The target is the regulatory protein RecX from a Synergistaceae bacterium.

Target sequence: MSRKARLRETLAAHLSRWPKTVLEARRWLGKKGAEEQEAEEILAELEVAGFLDDPLYARLFVEGHSGWGPARLQQELRRRGISGPVAKEAIEESVDPRAAEELVREWRKNGVDDRRIASRLARRGFSSREAWKALNSSCPGAE

Starting minibinder: MKELIEAAEDEAEEELLKLFNENGEDSDDATDIMFIYTRKFRKLGLSPDEAFKRVKSTFKKAKEIYKARQ

All structures and binding outcomes here are computed predictions rather than measurements.

## Step 1: Lys56His

Lys56, on helix 3 of the binder, lies against the target's Glu63 and forms a salt bridge with it. The predicted effect of Lys56His on binding, judged against the starting design as the baseline, is a large reduction. The variant cannot be placed on the target with confidence. Histidine is shorter and mostly uncharged, so it probably makes a poor partner for the glutamate. Lysine stays.

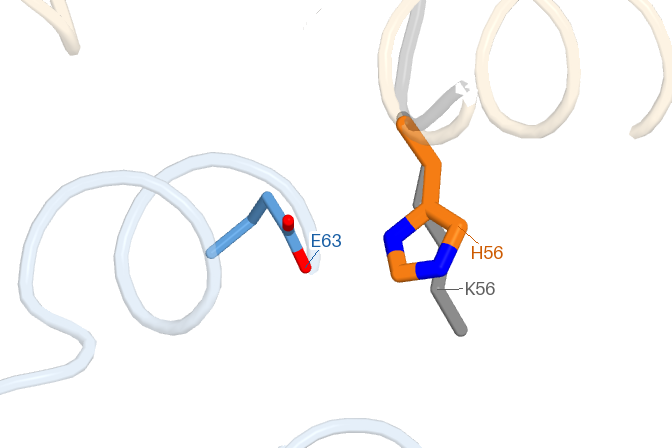
Lys56His beside target Glu63, with the old side chain in gray, the new one in orange and the target in blue. The close-ups each come from a single predicted structure, whose polar contacts are dashed; only those that persist from model to model count as bonds in the text.

## Step 2: Phe59Ile

Further along helix 3, the binder's Phe59 rests on target Glu63 and Gly64. With Phe59Ile, the binder is predicted to perform much like the baseline, which is kept. Isoleucine has no lasting contact, and binder Asp26, Asp28 and Lys56 lose their polar links to target Arg124, His65 and Glu63, respectively. New contacts at target Gly64 may compensate: binder Thr31 hydrogen-bonds to its backbone and binder Met34 settles against it. This suggests that a lost Lys56 salt bridge cannot fully explain step 1.

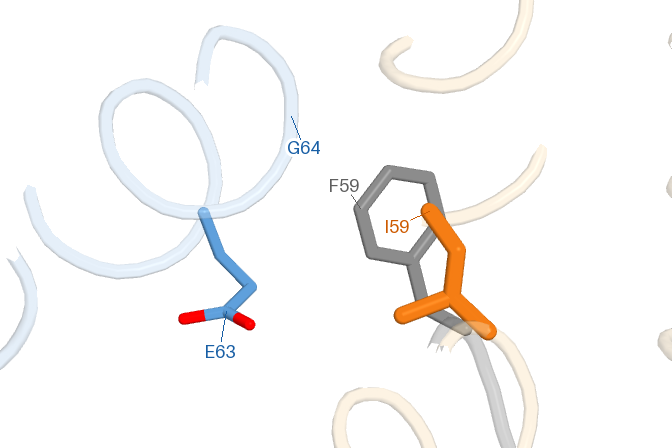
Phe59Ile with target Glu63 and Gly64.

## Step 3: Arg39Tyr

Arg39, on binder helix 2, leans on the target's Ser16 and Phe51. Set side by side, the Arg39Tyr variant and the baseline are expected to bind about equally well. Tyrosine keeps the contact with Phe51 and gives up Ser16, so pairing the aromatic rings may just offset the loss. The swap is not carried forward.

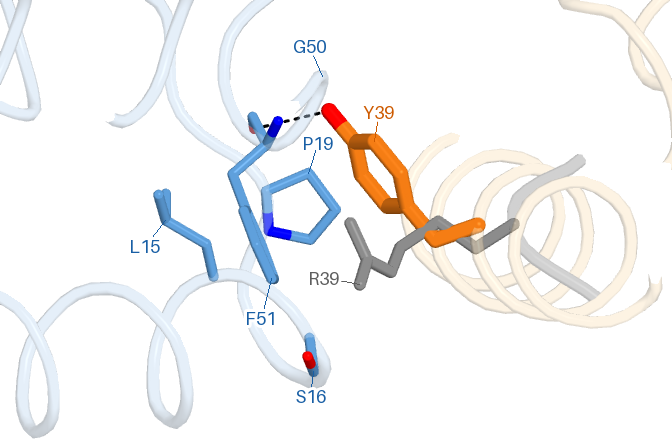
Arg39Tyr among target residues including Ser16, Pro19 and Phe51.

## Step 4: Asp28Lys

Asp28, early in binder helix 2, hydrogen-bonds to target His65. The predicted outcome for Asp28Lys is essentially no change in affinity. Lysine finds no stable partner on the target. Since the bond can go and the charge can flip at little cost, this contact seems to contribute little in this design. The baseline keeps aspartate.

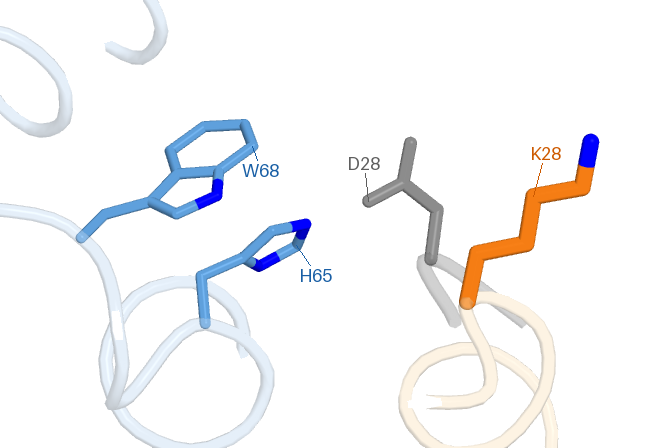
Asp28Lys near target His65 and Trp68.

## Step 5: Lys56Tyr

Lys56Tyr puts an aromatic ring in place of the binder lysine that pairs with target Glu63. The swap is worth a look, because it severely impairs predicted binding. As with histidine, no reliable bound arrangement emerges. A rigid, neutral ring probably cannot stand in for a flexible chain with a positive tip, and the swap is dropped.

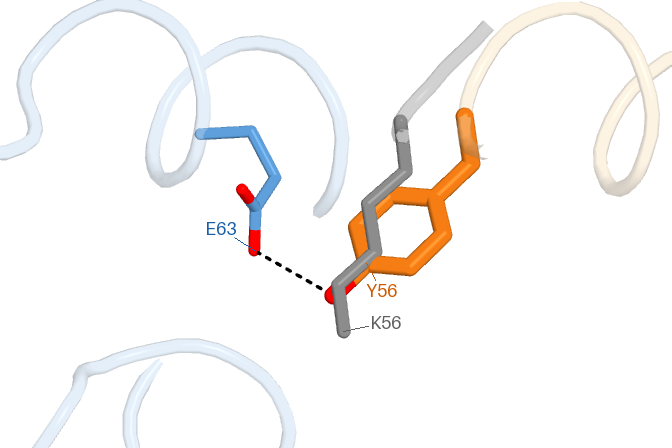
Lys56Tyr next to target Glu63.

## Step 6: Thr31Leu

On binder helix 2, Thr31 sits against target Phe61 and His65. Here Thr31Leu keeps computed binding roughly steady. Leucine retains Phe61 and trades His65 for target Leu60, while binder Asp26 loses its salt bridge to target Arg124. The hydrophobic patch appears to accept a larger, oilier side chain without a net reward, and the baseline is unchanged.

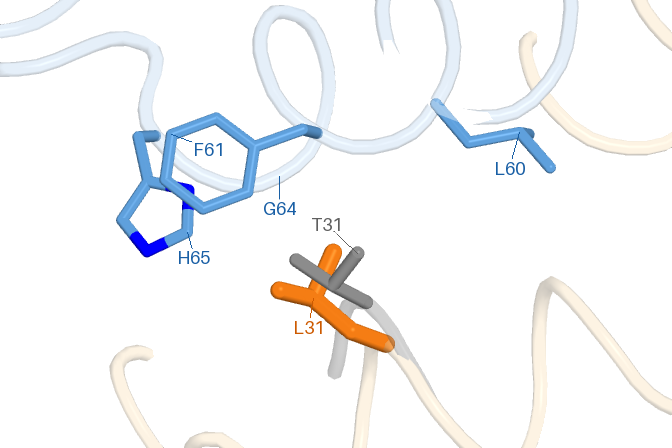
Thr31Leu with target Leu60, Phe61, Gly64 and His65.

## Step 7: Lys56Glu

Lys56Glu reverses the charge of the binder residue that bridges to target Glu63. Judged against the baseline, the effect on modelled binding is a steep reduction. The binder's position on the target becomes uncertain, and repulsion between the glutamates is a plausible contributor. Histidine, tyrosine and glutamate all lack lysine's combination of reach and positive charge, which may be the common cause. Lys56 is retained.

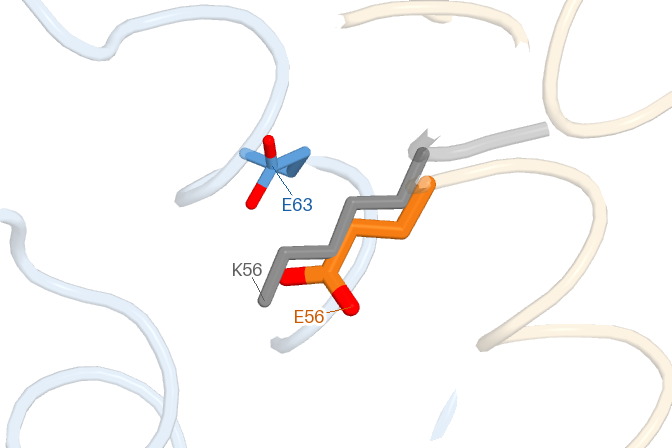
Lys56Glu alongside target Glu63.

## Step 8: Asp49Tyr

Asp49, near the start of binder helix 3, makes a salt bridge with target Arg59. Carrying Asp49Tyr, the binder is predicted to underperform the baseline by a wide margin. Tyrosine only grazes target Glu93. The likely problem is that a charge pair is exchanged for a bulky ring with almost nothing to rest on. The swap is set aside.

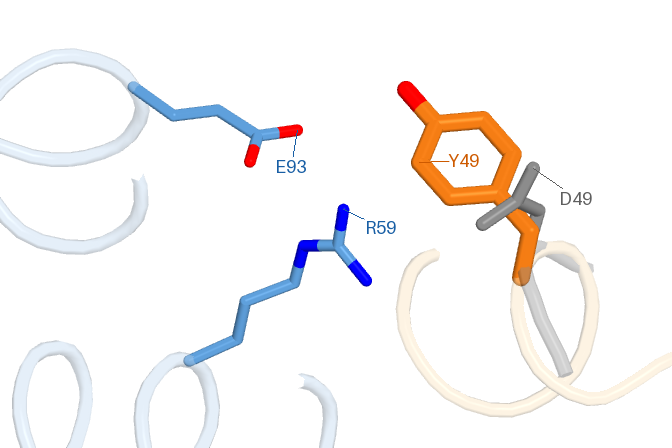
Asp49Tyr with target Arg59 and Glu93.

## Step 9: Phe52Asn

Phe52, on binder helix 3, nestles against target Leu56, Arg59, Leu60 and Glu63. Compared with the baseline, the Phe52Asn variant is expected to bind far more weakly. No trustworthy complex is obtained, so there are no new contacts to read. A small polar amide presumably cannot cover the leucines and the carbon stems of the charged residues as the ring does. Phenylalanine stays.

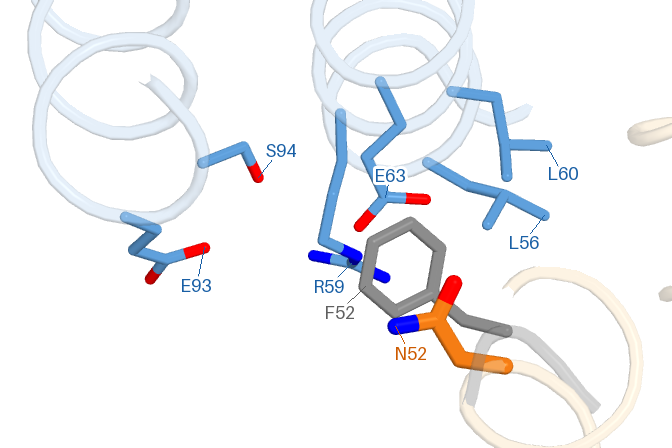
Phe52Asn among target residues including Leu56, Arg59, Leu60 and Glu63.

## Step 10: Arg39His

Arg39His shortens the helix 2 side chain that lies on target Ser16 and Phe51. The predicted outcome is a gain of affinity over the baseline. Histidine keeps both contacts and adds a hydrogen bond to Ser16. Its compact polar ring may suit the serine and the phenylalanine at once, whereas tyrosine in step 3 holds only the latter. This variant becomes the baseline.

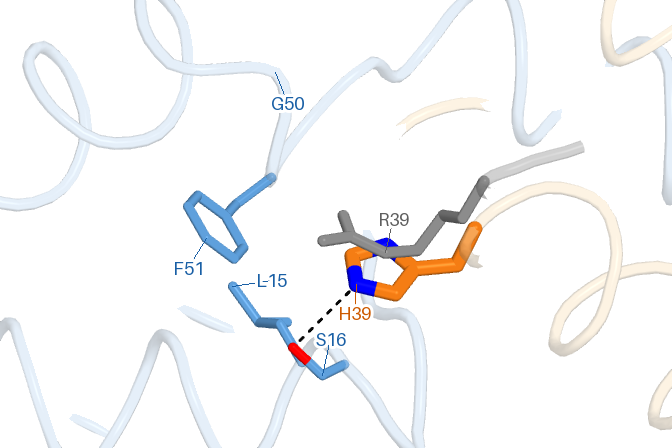
Arg39His with target Leu15, Ser16, Gly50 and Phe51.

## Step 11: Thr38Met

Next door on binder helix 2, Thr38 touches target Leu56 and Leu60. Thr38Met deserves attention, because it sharply impairs predicted binding relative to the new baseline. Methionine meets the same leucines, while binder Thr31 comes away from target His65. The longer chain might disturb how the helix sits, but these small changes do not explain so large a loss. The swap is discarded.

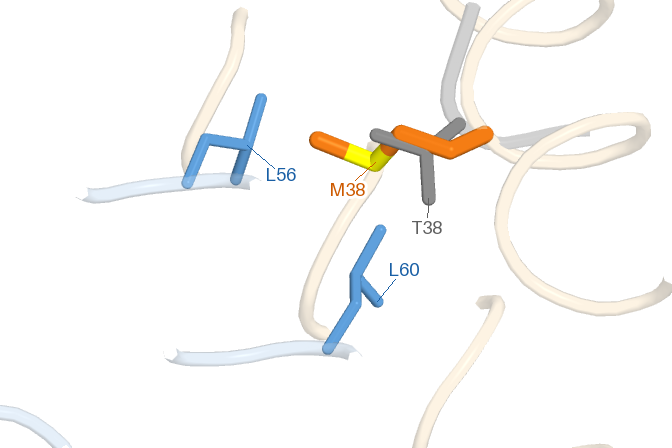
Thr38Met beside target Leu56 and Leu60.

## Step 12: Thr38His

Thr38His places a ring at the same binder position, where threonine contacts target Leu56 and Leu60. Here the swap raises computed binding greatly, and it joins Arg39His in the baseline.

His38 itself touches only target Leu56, but contacts change around it. Binder Asp28 gains a salt bridge to target Arg80, and binder Thr31 picks up target Tyr57 and Leu60 while leaving His65. Binder Met34 and His39 stop packing against target Glu63 and Ser16, respectively. The benefit may come from a better seating of helix 2, which methionine does not bring about.

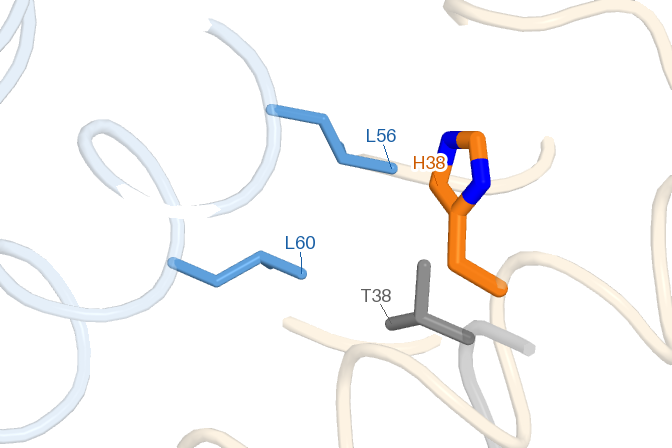
Thr38His beside target Leu56 and Leu60.

## Step 13: Ala12Lys

Ala12 lies on binder helix 1 and has no regular contact with the target. The predicted effect of Ala12Lys, judged against the updated baseline, is a large reduction in binding. Lysine does not engage the target either, so contacts offer no explanation. One possibility is that a long, charged side chain upsets the packing of the binder's own helices. Alanine is kept.

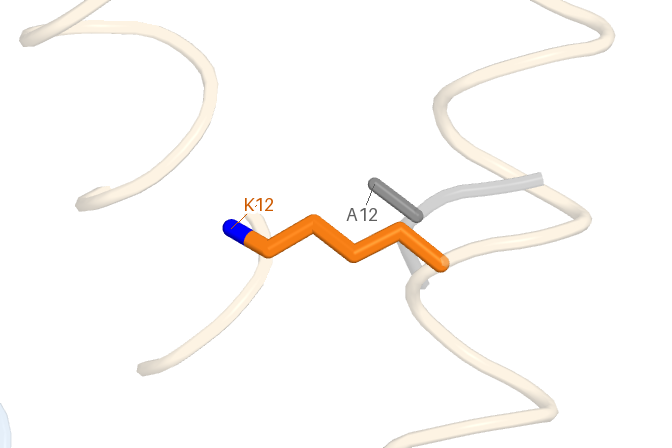
Ala12Lys, with no target residue near enough to be drawn.

## Step 14: Phe52Gln

In the current baseline, binder Phe52 rests on target Arg59, Leu60 and Glu63. With Phe52Gln, the binder is predicted to fall far short of that baseline. Glutamine hydrogen-bonds to Glu63 but loses the ring's packing. Together with asparagine in step 9, this suggests that the site needs a broad nonpolar surface, for which a hydrogen bond is a poor substitute. Phe52 remains.

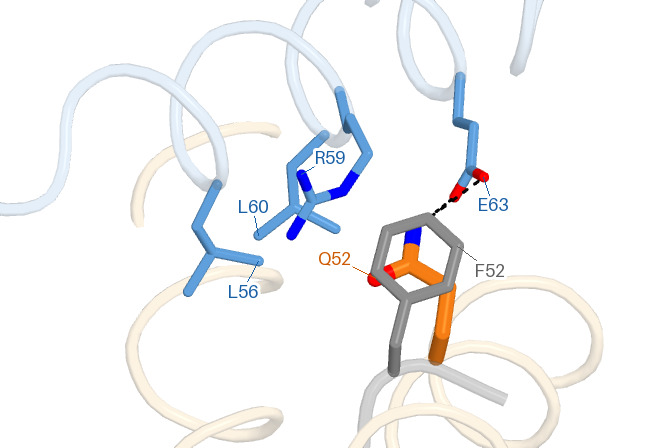
Phe52Gln with target Leu56, Arg59, Leu60 and Glu63.

## Step 15: Asp26His

Asp26, in the binder loop before helix 2, now only brushes target His65 and Arg124. The Asp26His variant and the baseline are expected to bind about the same. Histidine keeps just a glancing contact with His65. With the original salt bridge to Arg124 already absent, there is probably little to lose by removing the charge. The baseline stands.

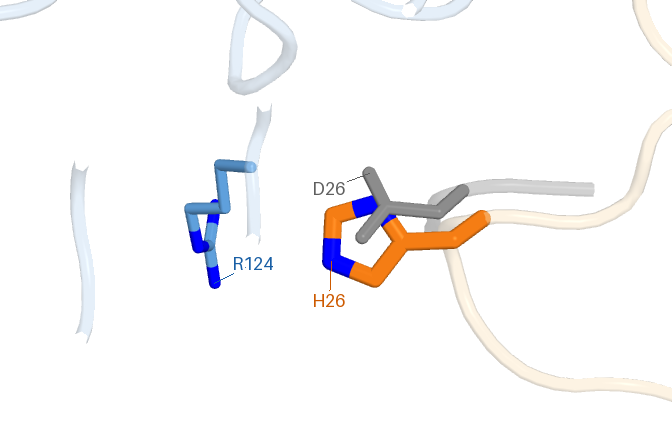
Asp26His near target Arg124.

## Step 16: Val55Glu

Val55, on binder helix 3, makes only marginal contact with target Leu60. For Val55Glu, the predicted outcome is a large loss of affinity. Glutamate makes no consistent target contact, and the binder shifts position. Binder Ile36 leaves target Arg17, and binder Lys56 loses its salt bridge to target Glu63. A charge in a probably hydrophobic spot may unsettle how both helices meet the target. Valine stays.

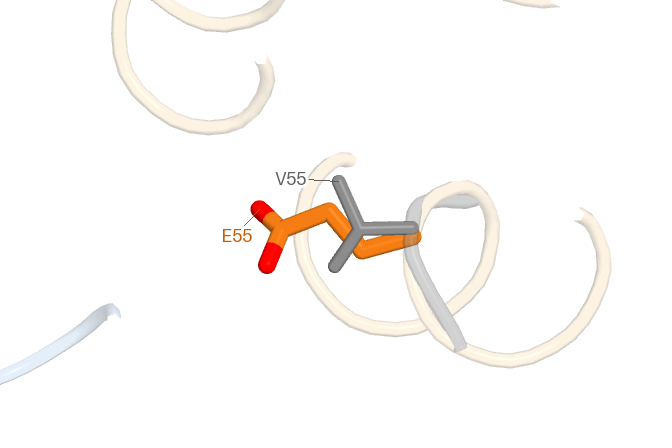
Val55Glu, with the old binder overlaid on the new pose and no target residue close enough to show.

## Step 17: Lys60Arg

The binder's Lys60, on helix 3, has no settled partner on the target. Lys60Arg is worth noting, because it hardly moves predicted binding from the baseline. Arginine does form a salt bridge with target Glu63. That glutamate already pairs with binder Lys56, so another positive partner may add little. The swap is not adopted.

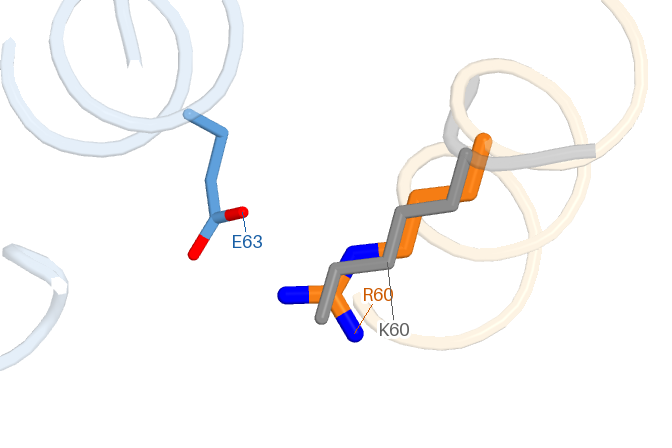
Lys60Arg next to target Glu63.

## Step 18: Thr58Val

Thr58, also on binder helix 3, makes no sustained contact with the target. Here Thr58Val keeps modelled binding about level with the baseline. Valine likewise stays out of the interface. Replacing a hydroxyl with a methyl preserves the side chain's size and branching, which probably explains the tolerance. Threonine is retained.

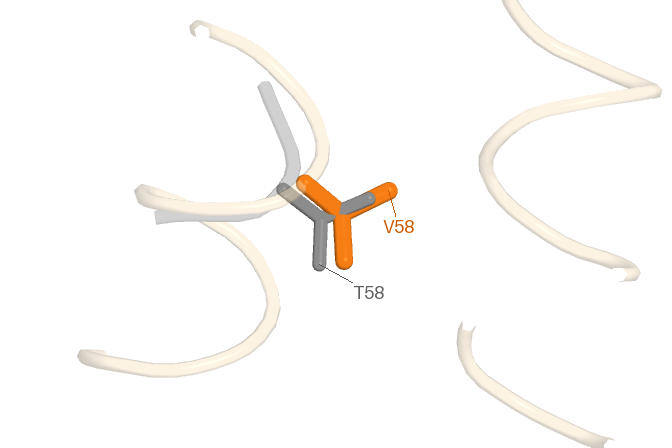
Thr58Val, with no target residue close enough to appear.

## The resulting design

The best design overall is Thr38His/Arg39His. It is predicted to bind far better than the starting minibinder, and its interface is modelled with confidence.

Final sequence: MKELIEAAEDEAEEELLKLFNENGEDSDDATDIMFIYHHKFRKLGLSPDEAFKRVKSTFKKAKEIYKARQ

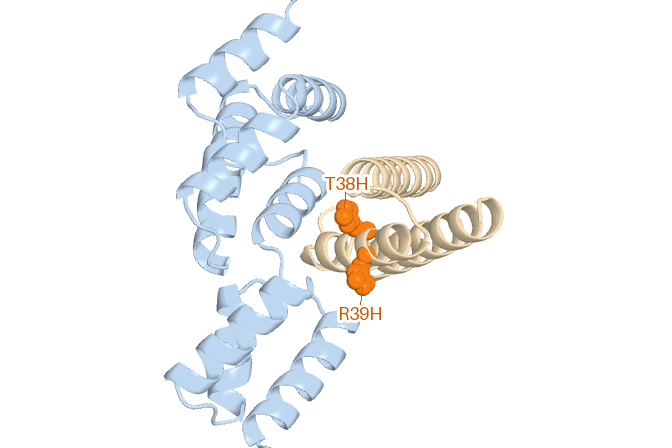
The final complex, with the target in pale blue, the binder in pale orange and the Thr38His/Arg39His side chains as orange spheres.

## What the target favors

The predictions favor a binder that covers the target's hydrophobic patch at Leu56, Tyr57, Leu60 and Phe61. Binder helix 2 does this through Thr31, Met34, Phe35 and His38, while its Asp32, Phe35 and Ile36 reach target Pro19. Histidine is the preferred residue among those tried at binder positions 38 and 39, although His39 is no longer among the main contacts in the final model. The roles of Asp32, Met34, Phe35 and Ile36 rest on the structure alone, since no step changes them.

On binder helix 3, the predictions favor a large nonpolar ring at 52, lysine at 56 facing target Glu63, and a small hydrophobic residue at 55. Aspartate at 49 is strongly preferred to tyrosine, though its starting salt bridge is not among the final contacts. Binder positions 26, 28, 31, 58, 59 and 60 each tolerate the one swap tried, so gaining or losing a contact is not by itself a good guide to predicted affinity.

The predictions argue against polar amides at binder position 52, rings or a negative charge at 56, methionine at 38, and a charge in place of Ala12 or Val55, even though those two have little or no contact with the target.